Designing a minibinder against a DUF2096 domain-containing protein

This site asked a binder to cover exposed hydrophobic side chains while finding a place among the lysines, arginines and glutamates around them. Burying nonpolar surface is generally favorable, but taking water away from a charge is costly unless a partner replaces it. The target was a DUF2096 domain-containing protein from unclassified Candidatus Bathyarchaeota.

Target sequence: MMEYEVYCAVWKALADMVTELRKRGEKIPARVIGELRAAKTMIELLKMVKEPSENIAKIEDYLGSVEAYLVPAAQKRFGDEYAEAWMRRLSEIRRAPPQVAPEAPRRFVPGLPRDRHWVRIKVSEEIPREEVELLAREMNLQVALQKDGFMLVSGSERAVKDFVKKVAHLLRKG

The starting design was a three-helix minibinder of 70 residues: SEEREKKIRKRFSETYLKYAQQLKDEKKADEFLKGARIFWQILESNPNISAEDALEMIDDFLRELFEELQ

Predicted starting complex, target first:
Amino acid sequence: MMEYEVYCAVWKALADMVTELRKRGEKIPARVIGELRAAKTMIELLKMVKEPSENIAKIEDYLGSVEAYLVPAAQKRFGDEYAEAWMRRLSEIRRAPPQVAPEAPRRFVPGLPRDRHWVRIKVSEEIPREEVELLAREMNLQVALQKDGFMLVSGSERAVKDFVKKVAHLLRKG
Amino acid sequence: SEEREKKIRKRFSETYLKYAQQLKDEKKADEFLKGARIFWQILESNPNISAEDALEMIDDFLRELFEELQ
Repeated sequence: MMEYEVYCAVWKALADMVTELRKRGEKIPARVIGELRAAKTMIELLKMVKEPSENIAKIEDYLGSVEAYLVPAAQKRFGDEYAEAWMRRLSEIRRAPPQVAPEAPRRFVPGLPRDRHWVRIKVSEEIPREEVELLAREMNLQVALQKDGFMLVSGSERAVKDFVKKVAHLLRKG
Repeated sequence: SEEREKKIRKRFSETYLKYAQQLKDEKKADEFLKGARIFWQILESNPNISAEDALEMIDDFLRELFEELQ
């Protein structure tokens, strides 16, 4: 199974190819642009939700379909050497070893409250501690700092579930 | 527990794709992605949330975010 980084690089190469062909006067069918957009959407999902295995075949189908149009179009319009340069770039991307980034271990949080509702939130650049604390205070929820950059937000079941939705809505804007 | 995780991932993935494919504006698509990513990070960190609740929250959150961006 290829890492999502390989799919990102293939997508980028095909997008660059579309750009270059358009600059040279080539008209790219709407179907091909749609497939490229669909592939991008599914690649971003793969980055987010690791192991959505049923989507990988679809990503490969979309990228393959785009390549199957673009390479012969480039070859016909601008010659074999031009098209071969693109094919070489695509081949090199697909042969690159996957980048193995160490995943942070999933945090096990001993001693979590059992008699009330709570969510744990990992602080990050996208989820700043200060914003979590501010919203929790506005919603009259309790906040406790935990080890390893987690915060525990607790209160009634409804308020905690509402908090998860509201904090995500708020932070996507910032 | 593995069955729970699989069900939740499937619902999130399918619901995300349903809405994301409808957003033609690249800025709106990026905002949808960011909101969905933050929401998923929180859900993923909270296995204590029941499957029934998680599925409902997925459906509600993604629909509401999509409607806001329209």

All structures and binding effects described here were computed, not measured. Each mutant was built on the best design so far, called the parent sequence, and every edit was to the binder.

Asp53Tyr and Glu68Asp, both in helix 3, together left predicted affinity about level and were not kept. Tyr53 still lay against target Lys161, giving up a salt bridge to it but also ending a like-charge approach to target Glu157. Glu68 had hydrogen-bonded to target His169 and paired with target Arg172 and Lys173, whereas the shorter aspartate hardly reached that helix. Binder Gln41 gained a hydrogen bond to target Glu126, so gains and losses may have cancelled.

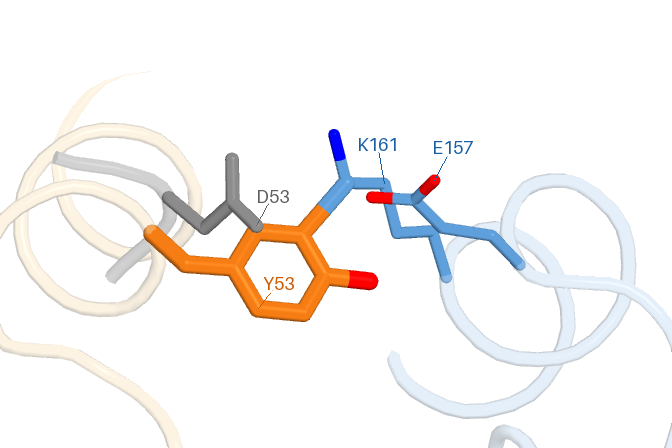
Asp53Tyr is shown with the old side chain in gray, the new one in orange, and target Glu157 and Lys161 in blue. Only one of the repeated predictions is pictured each time, with dashes for its possible hydrogen bonds; some don't hold up in repeat predictions, and the text doesn't count them.

Ile8Val, in helix 1, made no real difference by the score, and the parent sequence stood. Neither side chain made lasting contact with the target, which probably explains why removing a carbon went unnoticed.

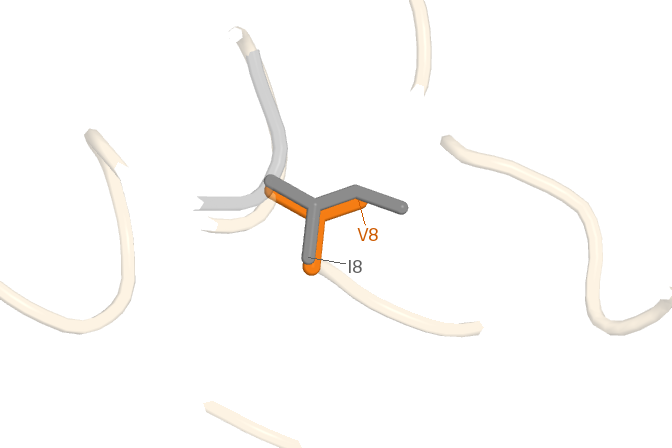
Ile8Val is shown with no target residue near enough to draw.

With Arg37Lys and Trp40Leu in helix 2, predicted affinity fell sharply, and the pair was dropped. Both positions still touched target Met48. However, Lys37 lacked the arginine's salt bridge to target Glu126 and sat near the positive target Lys47. Leu40 lost the tryptophan's contact with target Val49, which binder Phe12 also stopped touching. Poorer charge pairing, thinner hydrophobic cover or both could have been responsible.

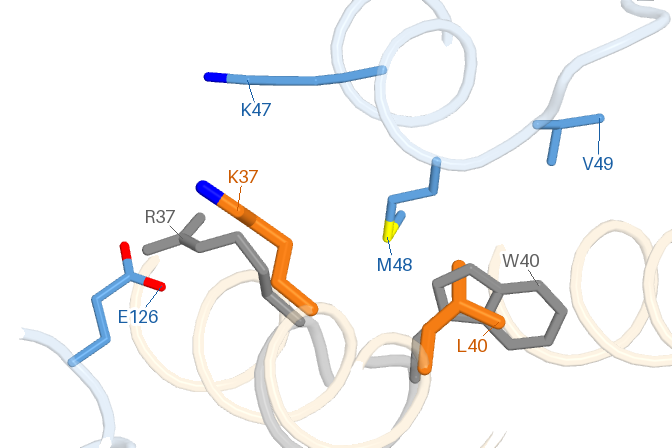
Arg37Lys and Trp40Leu are shown with target Lys47, Met48, Val49 and Glu126.

Arg37Lys alone roughly matched the parent sequence in silico and was not adopted. Lysine again kept target Met48 and lost the bridge to target Glu126, while hydrogen bonds appeared from binder Gln41 to that glutamate and from binder Lys34 to the backbone of target Arg172. The preceding large loss therefore seemed to come from Trp40Leu, alone or in combination, plausibly because leucine covers less surface than an indole ring.

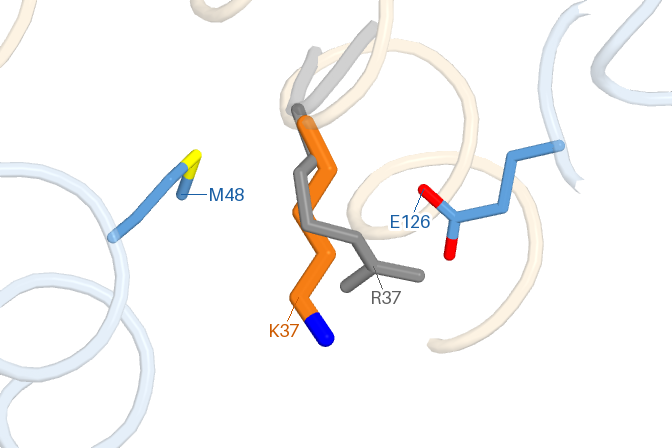
Arg37Lys is shown beside target Met48 and Glu126.

The helix 2 mutant carrying Ile38Gln and Trp40Phe underperformed in silico and was set aside. Ile38 had nestled among target Glu126, Ile127, Ala168 and Leu171, of which glutamine retained only Leu171. Phe40 preserved the contacts with target Met48 and Val49. Among other shifts, binder Arg37 switched from target Glu126 to target Glu44, and binder Glu68 lost its links to target His169 and Lys173. A polar amide in a largely nonpolar patch was a likely cause, although neither edit was tested alone.

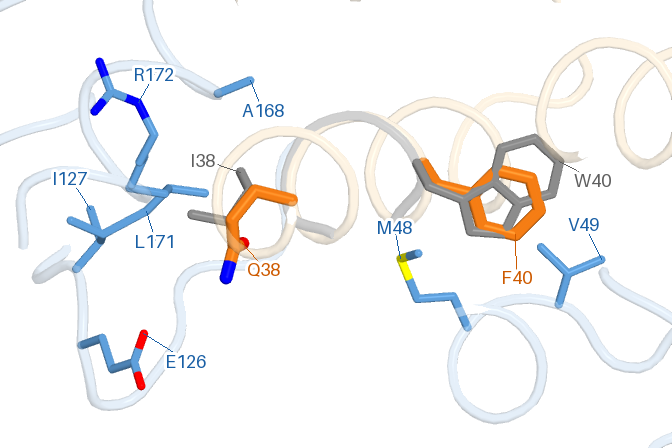
Ile38Gln and Trp40Phe are shown with target Met48, Val49, Glu126, Ile127, Ala168, Leu171 and Arg172.

Ser13Trp in helix 1, combined with Phe39Leu in helix 2, was far inferior by the score and was discarded. Ser13 had touched only target Leu45, while tryptophan also spread over target Met42, Leu46, Val49 and Asn55 and hydrogen-bonded to target Glu51. Leu39, though, merely grazed target Val164, where the phenyl ring had rested. Binder Tyr16 also lost target Met48, and binder Ile38 lost target Ile127. Either the added bulk or the missing ring may have unsettled the fit, and the new contacts did not compensate.

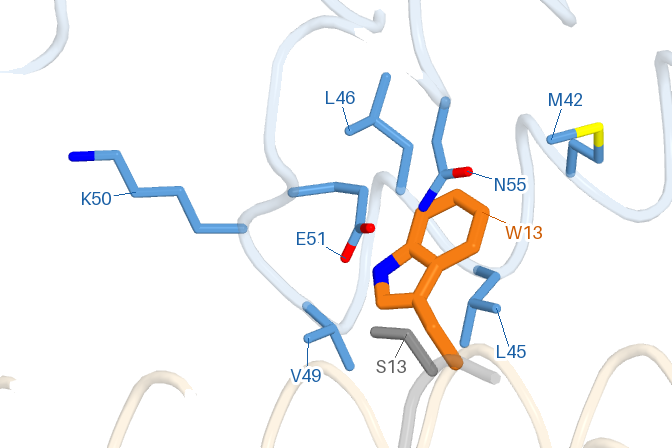
Ser13Trp is shown among target Met42, Leu45, Leu46, Val49, Lys50, Glu51 and Asn55.

Predicted affinity held about steady with Ile42Phe in helix 2, so isoleucine stayed. The ring kept target Val164 and exchanged target Ile121 for Val119 and Leu171. Salt bridges from binder Glu31 to target Arg172 and from binder Arg37 to target Glu126 disappeared. This hydrophobic patch apparently accepted a larger residue without net benefit.

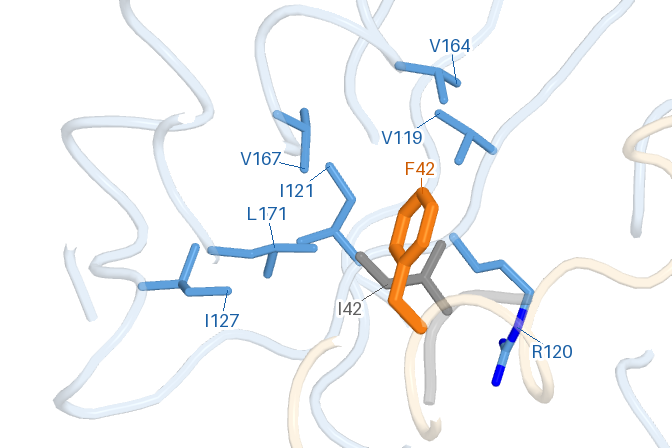
Ile42Phe is shown with target residues including Val119, Ile121, Val164 and Leu171.

Lys34Leu, in helix 2, was about equal to the parent sequence by the score and was not retained. Lysine had leaned on target Arg172, and leucine did the same while also reaching target Glu126. The positive charge thus seemed dispensable.

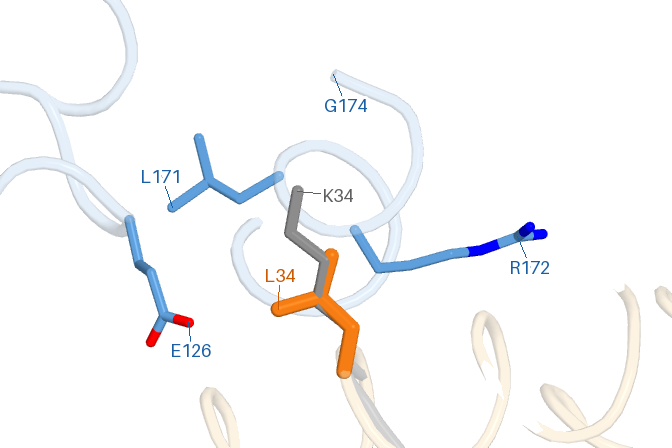
Lys34Leu is shown with target Glu126, Leu171, Arg172 and Gly174.

The helix 1 edit Ala20Thr performed much like the parent sequence in silico and went no further. Alanine and threonine each only brushed target Thr41, so the added hydroxyl and methyl groups apparently found little to do.

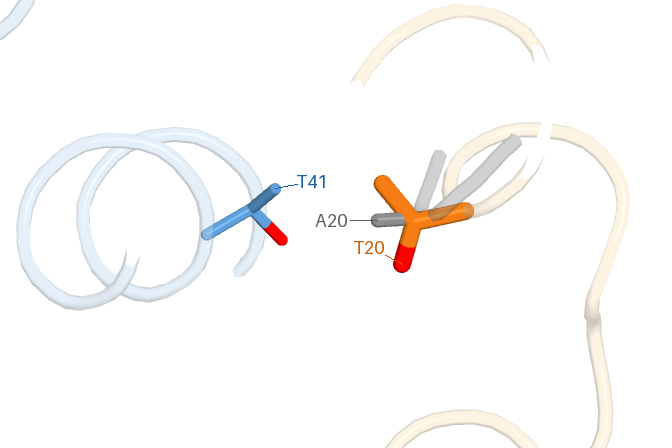
Ala20Thr is shown next to target Thr41.

With Asn48His, in the loop between helices 2 and 3, predicted affinity rose, and this mutant became the parent sequence. Both residues lay against target Trp118 and hydrogen-bonded to its backbone, so the contacts did not explain the gain. An imidazole may simply sit better against tryptophan than a small amide does.

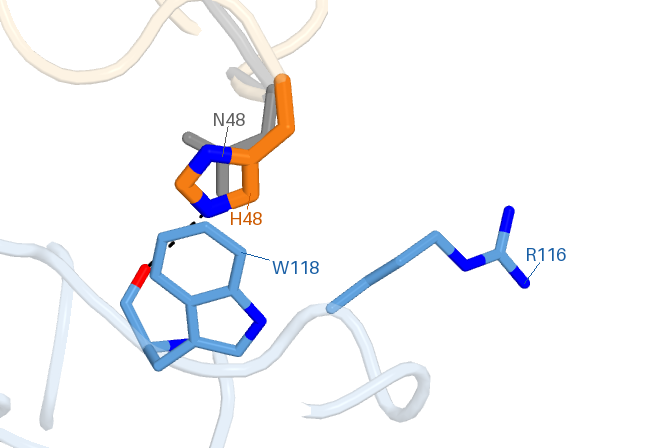
Asn48His is shown with target Arg116 and Trp118.

Glu5Asp, early in helix 1, left predicted affinity essentially unchanged and was not carried forward. Neither acid engaged the target consistently, and the edit preserved the charge.

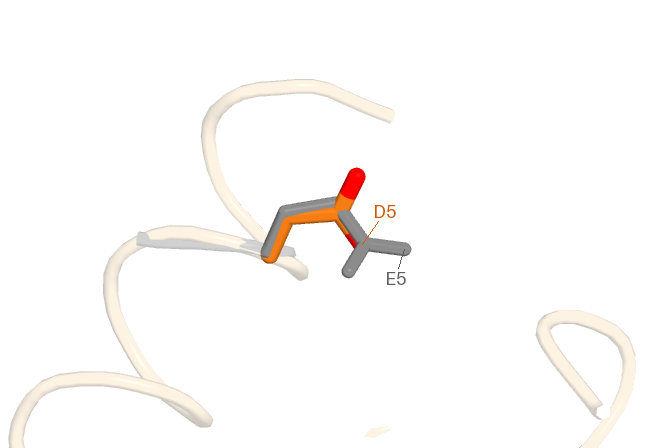
Glu5Asp is shown without target residues, none being close enough to draw.

Glu31Arg, in helix 2, proved inferior by the score, and glutamate remained. Its salt bridge with target Arg172 gave way to a glancing contact between arginines, and binder Ile38 lost touch with target Glu126. Because the Ile42Phe mutant had lost the same bridge without net harm, charge repulsion may have mattered more than the missing bridge.

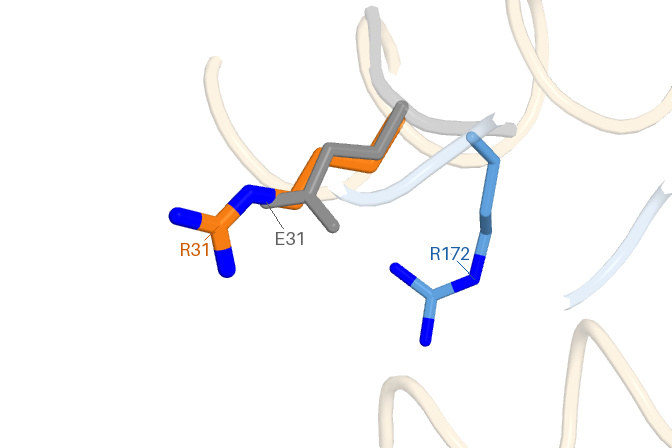
Glu31Arg is shown beside target Arg172.

Gln21Met in helix 1, combined with Ser45Asp in helix 2, outperformed the parent sequence in silico, and both edits joined His48. Gln21 had made no lasting contact, whereas methionine settled onto target Ala38, Thr41 and Met42. Ser45 had only skimmed target Arg120, whereas aspartate rested against target Phe150. A like-charge approach between binder Lys24 and target Arg37 also vanished. Wider hydrophobic cover was a plausible reason, but the credit could not be divided between the edits.

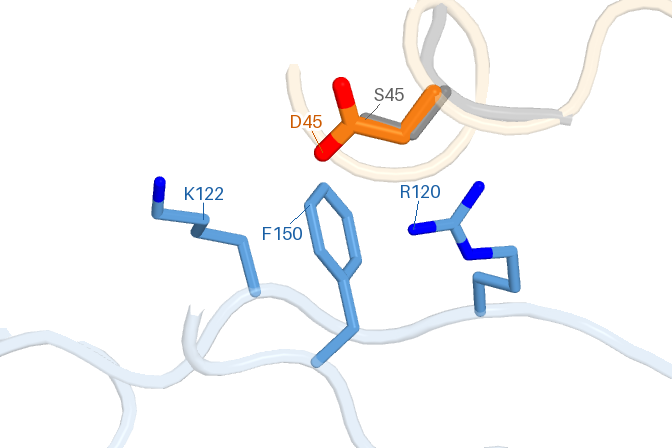
Ser45Asp is shown with target Arg120, Lys122 and Phe150.

Ala36Met, in helix 2, lowered predicted affinity and was rejected. Alanine had fitted against target Met48, yet the longer methionine scarcely met it, suggesting that there was too little room. Binder Tyr16 gained contact with target Thr41 and a hydrogen bond to its backbone, which did not make up the difference.

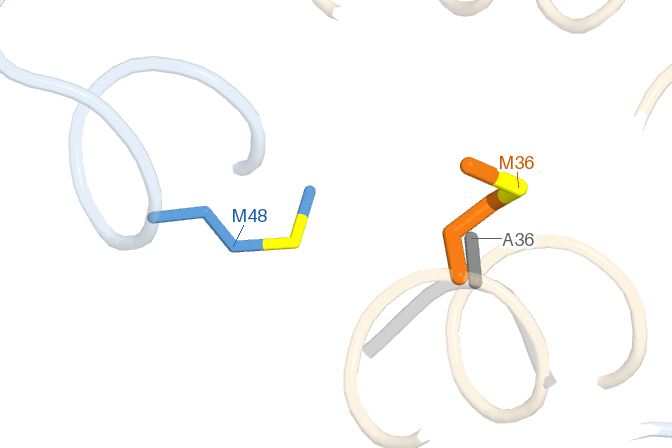
Ala36Met is shown next to target Met48.

The helix 3 mutant with Asp53Lys and Leu69Tyr underperformed in silico, leaving the parent sequence in place. Locally, both edits looked attractive. Lys53 turned the like-charge approach to target Glu157 into a salt bridge, and Tyr69 lay against and hydrogen-bonded to target Arg172, which leucine had hardly reached. However, bridges were lost from binder positions 53, 31 and 60 to target Lys161, Arg172 and Lys165, respectively, while binder Glu44 and Glu64 gained bridges to target Arg106 and Lys165. The rearranged charge network may have been less favorable, but the contacts identified no single cause.

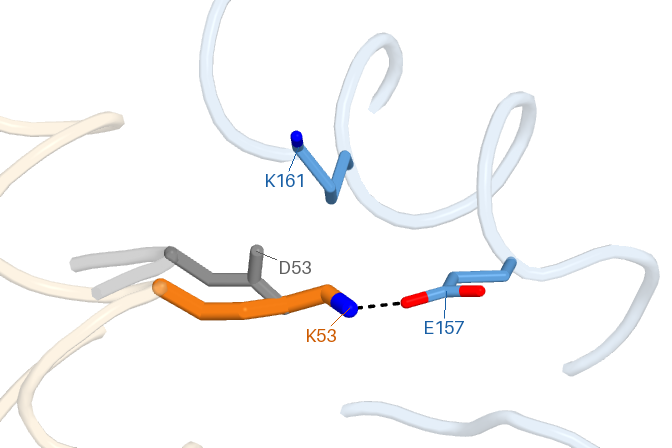
Asp53Lys is shown with target Glu157 and Lys161.

The best design carried Gln21Met, Ser45Asp and Asn48His. It was far superior to the start by the score, and its interface was predicted with confidence.

Final sequence: SEEREKKIRKRFSETYLKYAMQLKDEKKADEFLKGARIFWQILEDNPHISAEDALEMIDDFLRELFEELQ

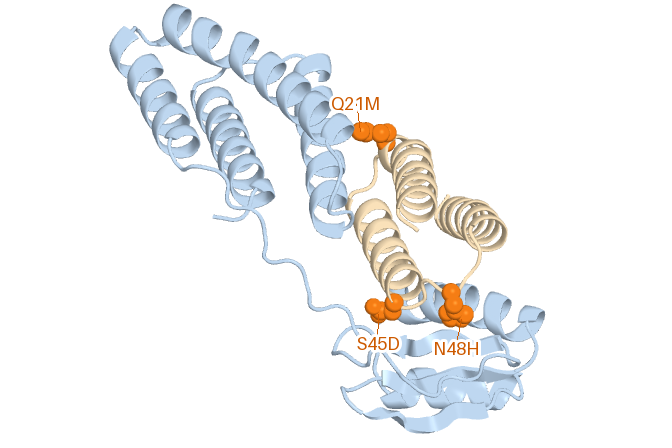
The final complex is shown with the target in pale blue, the binder in pale orange, and the Gln21Met, Ser45Asp and Asn48His side chains as orange spheres.

Overall, the predictions favored hydrophobic cover of two target patches. Target Met42, Leu45, Met48 and Val49 were covered by binder Phe12, Tyr16, Leu17, Leu33 and Trp40, with a large aromatic apparently preferred at position 40 and a small residue at 36. Target Ile121, Ile127, Val164, Ala168 and Leu171 met binder Ile38, Phe39 and Ile42, where nonpolar side chains seemed appropriate and position 42 also tolerated phenylalanine. Beyond these patches, the predictions favored binder His48 against target Trp118, and binder Met21 together with Asp45.

Acids at binder positions 31, 53, 60 and 68 faced the target's basic C-terminal helix, although individual salt bridges could be lost without net cost. The predictions argued against arginine at binder position 31 and methionine at 36. With less certainty, since each came with another edit, they also disfavored Leu40, Gln38, Trp13 with Leu39, and Lys53 with Tyr69 in the binder.